The surface covered by this nanobody, on a SnoaL-like domain-containing protein, spanned one face of a helix and the neighboring strands and loops. Much of it was hydrophobic, built from phenylalanine, leucine, valine and alanine, with charged and polar side chains alongside. All structures and binding effects described here were computed, and none was measured.

Target sequence: MTASTLADQYFATWNAADADRRAELIASTWTADATFQDPSFEATGPDELNKLIGAAQQLFPGLSFVRVGNIDEHHGYLRWTWHLKAEGQEPVAGGTDIVILAADGKIQKLIGFHDFAPAH

Starting nanobody sequence: DVQLVESGGGLVQPGGSLRLSCAASGFVSGISIMGWFRQAPGKEREFIGAIMIRDDRTFYAVSVKGRFTISRDNSKNTLYLQMNSLRPEDTAVYYCAAMAENSSTGDAVAYWGQGTLVTVSS

Predicted structure:
């Protein structure tokens, strides 16, 4: 699986409203023991991740997660940047994710950081 | 279990200001993010802005950036929305929401208030 395909599946998961569709995407994208951590949230395994994403979507109605720029890759590590935005508008938030791949090319660990430092 | 109660809504003239409050109670130590939302009649619920509890970083919808400010009082478990330069299109029911992890299961759960009405009209 290419880094671009993996990233597309990852962001499709965050943007999918249907929990069964998210479960399918998670199973094809993440290892069974995978972890997600960012400044606000953490999840271990597919069920926790699916619930986390579902709950997070309630806080951002009408907004989508969109990858921006290139994907950097070396030694099974990926780095990519994303924005949170409504279609056709400036982003309201953004971040950078560090992704650690398993031997089969699925996500074993994701560590997120937020890039936006709002003036407030 | 978290309960959220909004207050401070009312009638205000265009160009005016209003401050909303959201009092959080229950198991508030598990909250990781709080936010403000609004729903105008006949429209979908719209994201206004949020604050990250860990470091107080805030982010806002484009439609309100520069006019609205989110803050909180940790000692009172209260979230605020300061609304300035109000416009008729800001008329809506405003909701407070919080996302918290259940300490026993790790599951993320979203909690919602009942809403407070803001009317911007001359």
């Amino acid at each position: 699986m290419t880094a671009s395909t993996l990233a597309d599946q990852y962001f499709a998961t965050w943007n999918a409203a249907d929990a069964d569709r998210r479960a399918e995407l998670i199973a094809s994208t993440w290892t069974a023991d995978a972890t997600f951590q960012d400044p606000s949230f953490e999840a271990t395994g597919p069920d926790e991740l699916n619930k986390l994403i579902g709950a997070a979507q309630q806080l951002f109605p009408g907004l989508s997660f969109v990858r921006v720029g290139n994907i950097d890759e070396h030694h099974g590590y990926l780095r990519w940047t994303w924005h949170l935005k409504a279609e056709g508008q400036e982003p309201v938030a953004g971040g950078t994710d560090i992704v650690i791949l398993a031997a089969d090319g699925k996500i074993q660990k994701l560590i997120g950081f937020h890039d936006f430092a709002p003036a407030h | 279990d978290v309960q959220l109660v909004e207050s401070g809504g009312g009638l205000v003239q265009p160009g005016g200001s209003l401050r909303l409050s959201c009092a959080a109670s229950g198991f508030v130590s598990g909250i990781s993010i709080m936010g403000w939302f609004r729903q105008a009649p006949g429209k979908e619920r719209e994201f206004i802005g949020a604050i990250m509890i860990r470091d107080d970083r805030t982010f806002y919808a484009v439609s309100v950036k520069g006019r609205f400010t989110i803050s909180r009082d940790n000692s009172k478990n209260t979230l605020y929305l300061q609304m300035n330069s109000l416009r008729p299109e800001d008329t809506a029911v405003y909701y407070c929401a919080a996302m918290a992890e259940n300490s026993s299961t790790g599951d993320a759960v979203a909690y919602w208030g009942q809403g407070t009405l803001v009317t911007v009209s001359s």

Residues were numbered sequentially along each chain, not by an antibody scheme. In the starting model, the binder's I33 in CDR1 and M99 in CDR3 both rested against target F41 and L59, and CDR3 extended along the helix from target K51 to L59. CDR2 met target F60, V92, A93 and H114. The framework also took part, with binder F37 against target L59 and P61, binder F47 against target F60 and L63, and binder W112 hydrogen-bonded to target Q58. Each variant was built on the best design so far and compared with it.

D107->E, in CDR3, was predicted to diminish binding. Both the aspartate and the glutamate lay against target K51 on the helix and formed a salt bridge with it. Elsewhere, binder M99 lost contact with target L52 and binder W112 stopped packing against target Q58, although binder F47 reached target V92. Accommodating the extra methylene while keeping the ion pair may have shifted the loop along the helix.

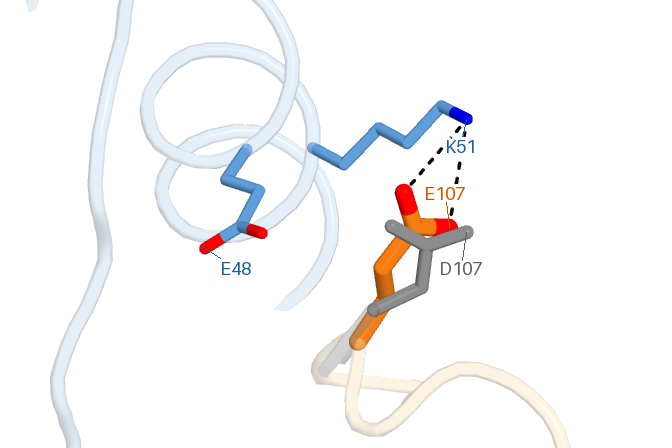
D107->E beside target E48 and K51, with the old side chain in gray, the new one in orange and the target residues in blue. The close-ups each come from a single predicted structure, whose polar contacts are dashed; the text follows the consensus of the predictions, so the two can differ.

With R57->T, in CDR2, predicted affinity decreased sharply. The arginine had donated a hydrogen bond to the backbone of target H114, a strand residue, whereas threonine kept no consistent contact with the target. Its short, branched side chain probably could not span the gap.

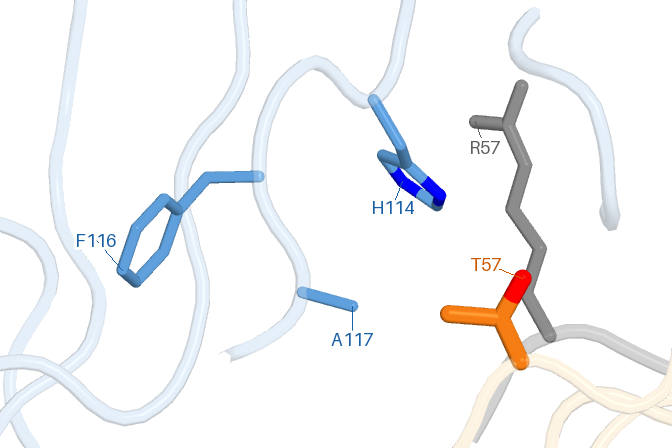
R57->T near target H114, F116 and A117.

The R57->N variant was expected to be a much weaker binder. Asparagine also gave up the hydrogen bond to target H114 and found no lasting partner, and a new contact between binder F47 and target V92 did not compensate. Since an amide can donate hydrogen bonds, the result suggested that arginine's length, and perhaps its charge, mattered too.

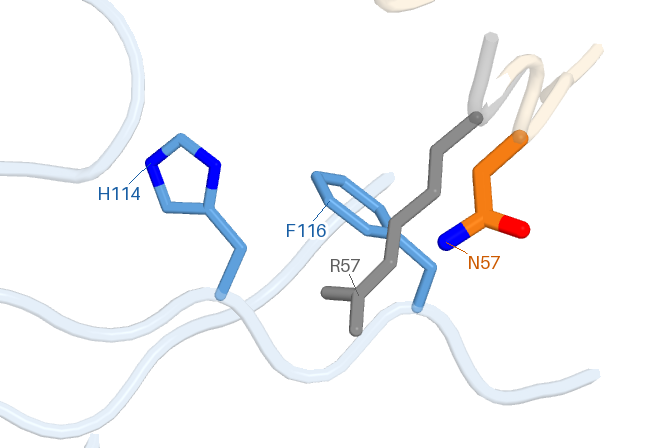
R57->N near target H114 and F116.

E101->R, in CDR3, was predicted to stabilize the complex. The glutamate had hydrogen-bonded to the backbone of target E42, but in doing so it held a negative charge close to that residue's own. Arginine kept the backbone bond and also settled against E42. Relief of the charge repulsion was a likely source of the gain. This variant became the best design so far, and R101 was carried forward.

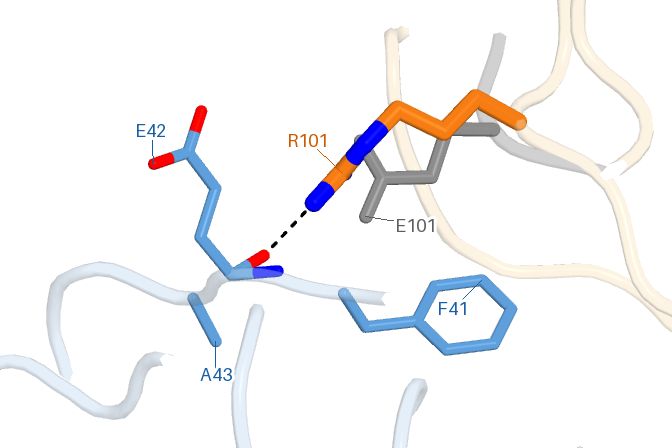
E101->R beside target F41, E42 and A43.

I33->E, in CDR1, was predicted to destabilize the complex severely. Isoleucine had nestled against target S40, F41 and L59, while glutamate only grazed S40. Packing was also lost between binder M99 and target L52 and between binder R101 and target E42. A carboxylate is costly to pull out of water, and a patch of phenylalanine and leucine probably offered it nothing in return.

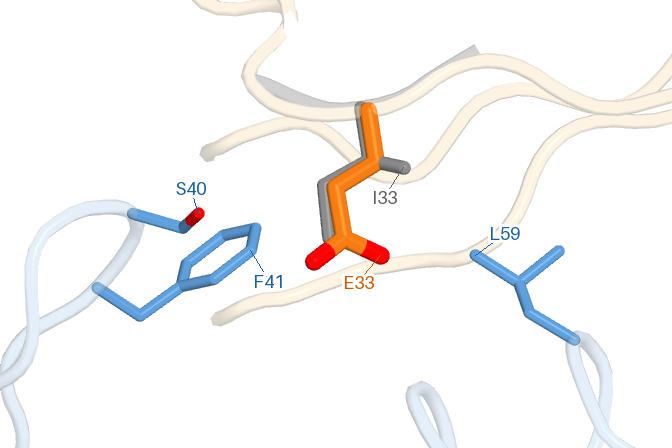
I33->E with target S40, F41 and L59.

Predicted affinity decreased with S32->Y, at the adjacent CDR1 position. Tyrosine touched target S40 and F41 just as serine had, so the large ring reached no new partner, and binder R101 no longer lay against target E42. The added bulk may have disturbed the fit along this stretch of the target.

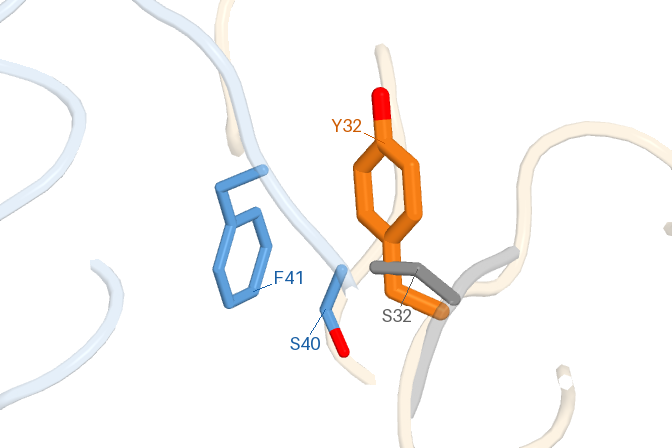
S32->Y beside target S40 and F41.

R57->S was predicted to diminish binding greatly. In the best design so far, this CDR2 arginine leaned on the ring of target F116. With serine in its place, the nanobody could not be positioned reliably on the target, so no new contacts could be interpreted. The outcome was consistent with a need for a long side chain here.

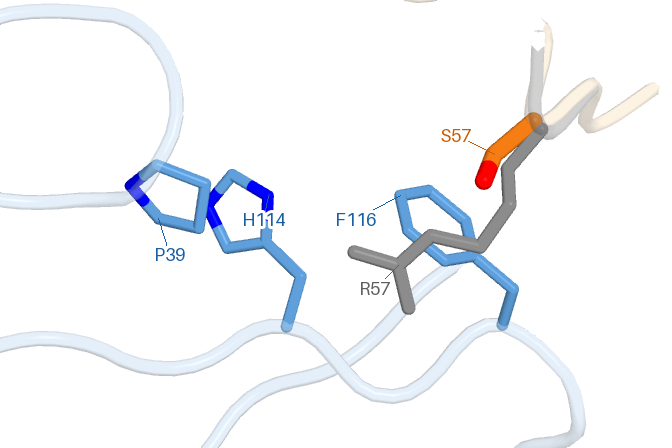
R57->S with target P39, H114 and F116.

With V109->P, in CDR3, the nanobody was expected to be a far weaker binder. Valine and proline each only brushed target A55, but contacts changed around them. Binder I33 lost target L59, binder M99 lost target L52, and binder R101 lost its hydrogen bond to the backbone of target E42, while binder M52 gained contact with target H114. Proline restricts the backbone and lacks an amide hydrogen, so it plausibly distorted the loop that held other residues in place.

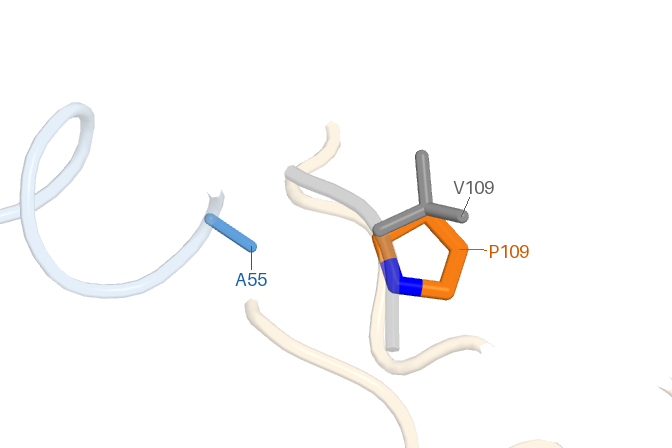
V109->P near target A55.

A110->Y, in CDR3, brought a large decrease in predicted affinity. Alanine had sat against target Q58 on the helix, and the tyrosine variant gave no dependable binding arrangement. The ring may have been too large for the space between loop and helix, though there were no reliable contacts to confirm this.

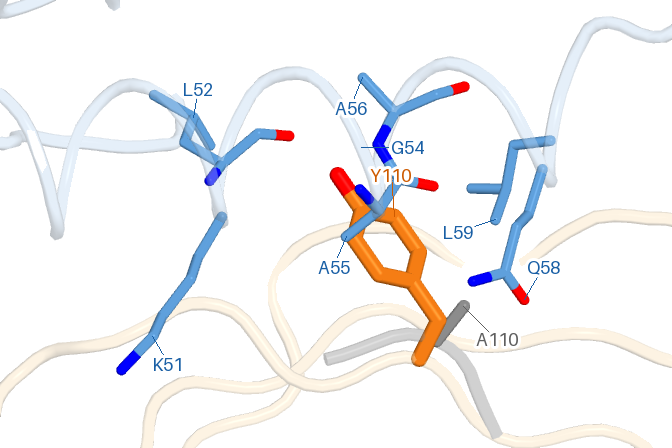
A110->Y laid onto the earlier design's pose, with target residues including A55, Q58 and L59.

A100->W, also in CDR3, was predicted to destabilize the complex. Alanine had made only glancing contact with target F41, and tryptophan made no persistent contact at all. Binder R54 gained a hydrogen bond to the backbone of target P39, and binder R101 gained a salt bridge with target E42. These apparently favorable changes left the outcome unexplained.

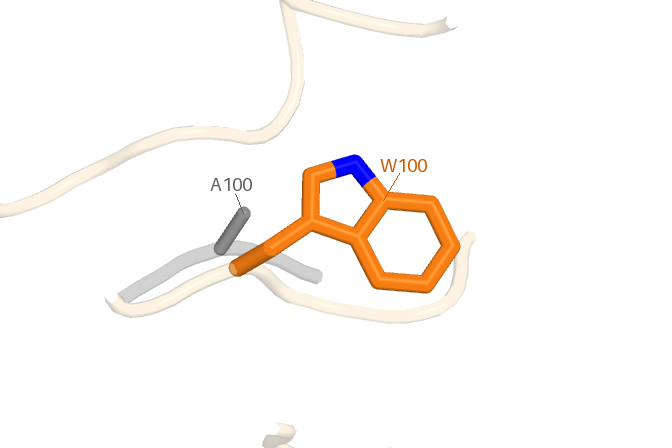
A100->W, with no target residue close enough to be drawn.

F59->L, in CDR2, left predicted affinity about the same. The phenylalanine had spread across target F60, V92, A93 and F116, whereas leucine retained only A93. The contacts did not explain why this cost so little, though a smaller hydrophobic side chain may have covered the patch well enough. Binder F59 was kept.

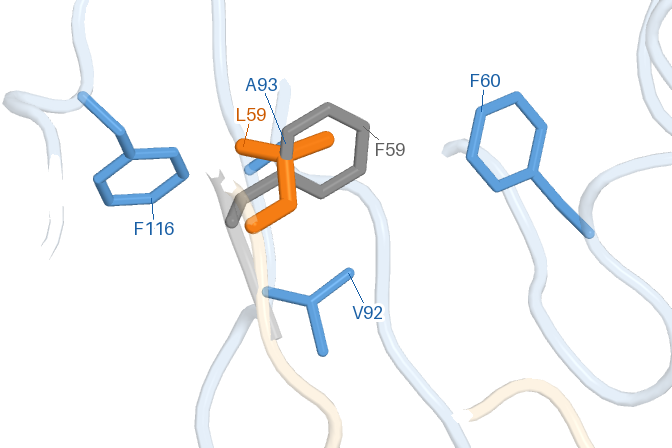
F59->L among target F60, V92, A93 and F116.

R57->T, now made in the design carrying R101, was predicted to diminish binding steeply. Where arginine had packed against target F116, threonine hardly reached it. Binder R101 also lost its packing against target E42, and binder W112 lost both its hydrogen bond and its packing with target Q58. Shortening this CDR2 side chain thus seemed to loosen other parts of the interface as well.

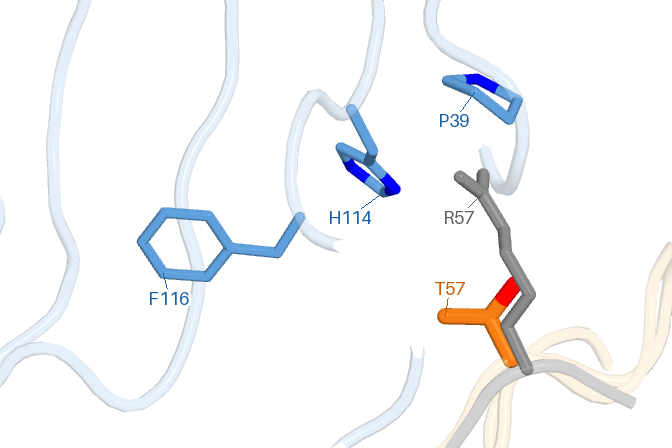
R57->T with target P39, H114 and F116.

A110->V, in CDR3, was predicted to boost binding. Alanine had touched only target Q58, while valine kept that contact and added target A55 and L59, about a turn apart on the same helical face. Its methyl groups probably filled a small hydrophobic space that alanine left open and that could not hold tyrosine. This variant became the best design so far, and V110 was carried forward with R101.

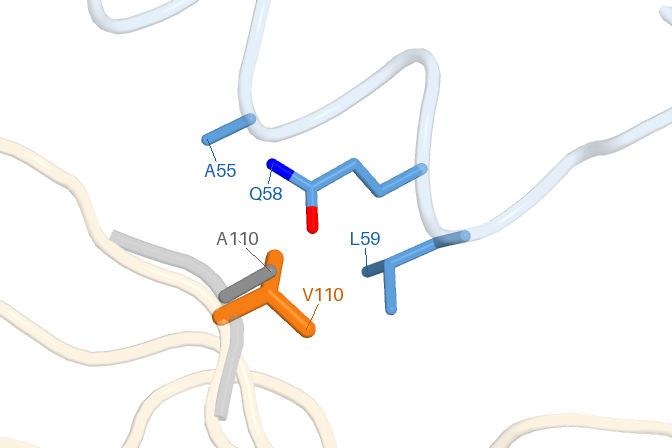
A110->V beside target A55, Q58 and L59.

The N102->S variant was expected to bind about as well as the best design so far. Neither asparagine nor serine engaged the target consistently from this CDR3 position, so exchanging one small polar side chain for another probably mattered little to the interface. The substitution was not carried forward.

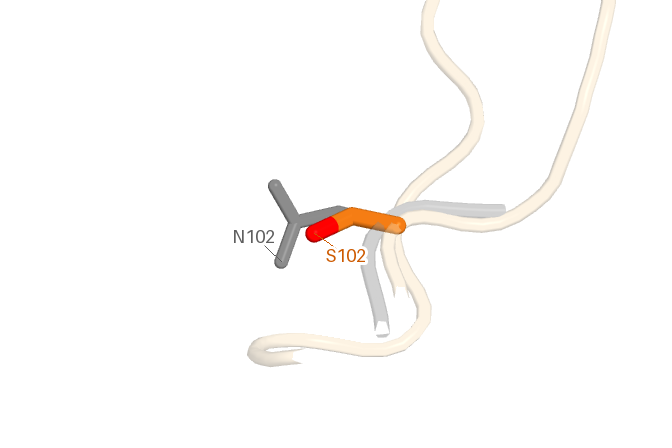
N102->S, with no target residue near enough to be shown.

With R57->S, made in the design carrying R101 and V110, predicted affinity decreased. Arginine had both hydrogen-bonded to the backbone of target H114 and rested on target F116. Serine did neither, and binder M52 lost its own contact with target F116. The penalty was smaller than for the earlier serine variant, perhaps because V110 helped hold the complex together.

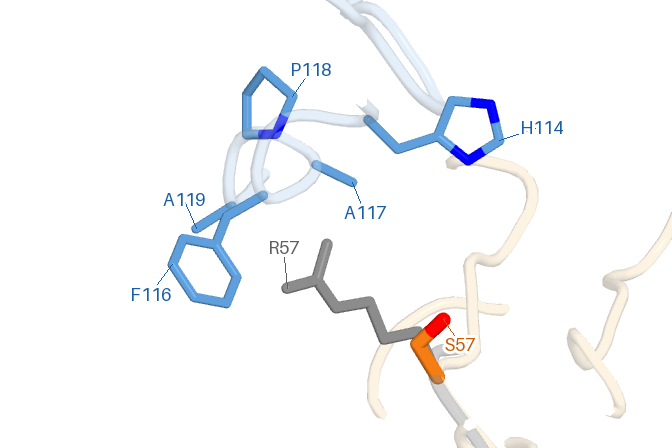
R57->S with target residues including H114, F116 and A117.

R101->N, in CDR3, was predicted to leave the stability of the complex essentially unchanged. Arginine had packed against target E42 and hydrogen-bonded to its backbone, while asparagine had no sustained contact with the target. That a neutral residue did as well without those interactions suggested that E101->R had helped mainly by removing a negative charge. R101 was retained.

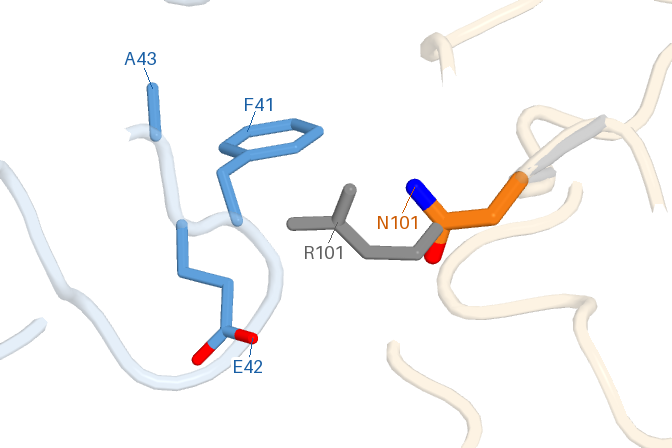
R101->N beside target F41, E42 and A43.

The best design overall carried E101->R + A110->V. It was expected to be a much stronger binder than the starting nanobody, and its interface was predicted with confidence.

Final nanobody sequence: DVQLVESGGGLVQPGGSLRLSCAASGFVSGISIMGWFRQAPGKEREFIGAIMIRDDRTFYAVSVKGRFTISRDNSKNTLYLQMNSLRPEDTAVYYCAAMARNSSTGDAVVYWGQGTLVTVSS

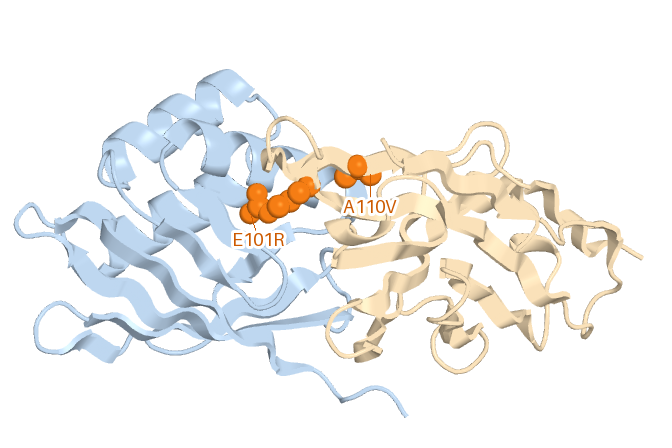
The whole final complex, with the target in pale blue, the binder in pale orange and the side chains from E101->R + A110->V as orange spheres.

Against this target, the predictions favored a hydrophobic center of well-fitted side chains. Binder I33 and M99 covered target F41 and L59, while framework F37 and F47 lay over the end of the helix and the loop after it; of these, only I33 was varied. At binder position 110, valine suited target A55, Q58 and L59 better than alanine or tyrosine, whereas binder position 59 accepted either phenylalanine or leucine. Around that center, the predictions favored a long arginine at binder position 57 to reach target H114 and F116, aspartate over glutamate at binder position 107 to pair with target K51, and a positive or neutral polar residue at binder position 101 beside target E42. The binder features they disfavored were a negative charge at 33 or 101, short polar side chains at 57, bulky aromatic rings at 32, 100 or 110, and proline at 109.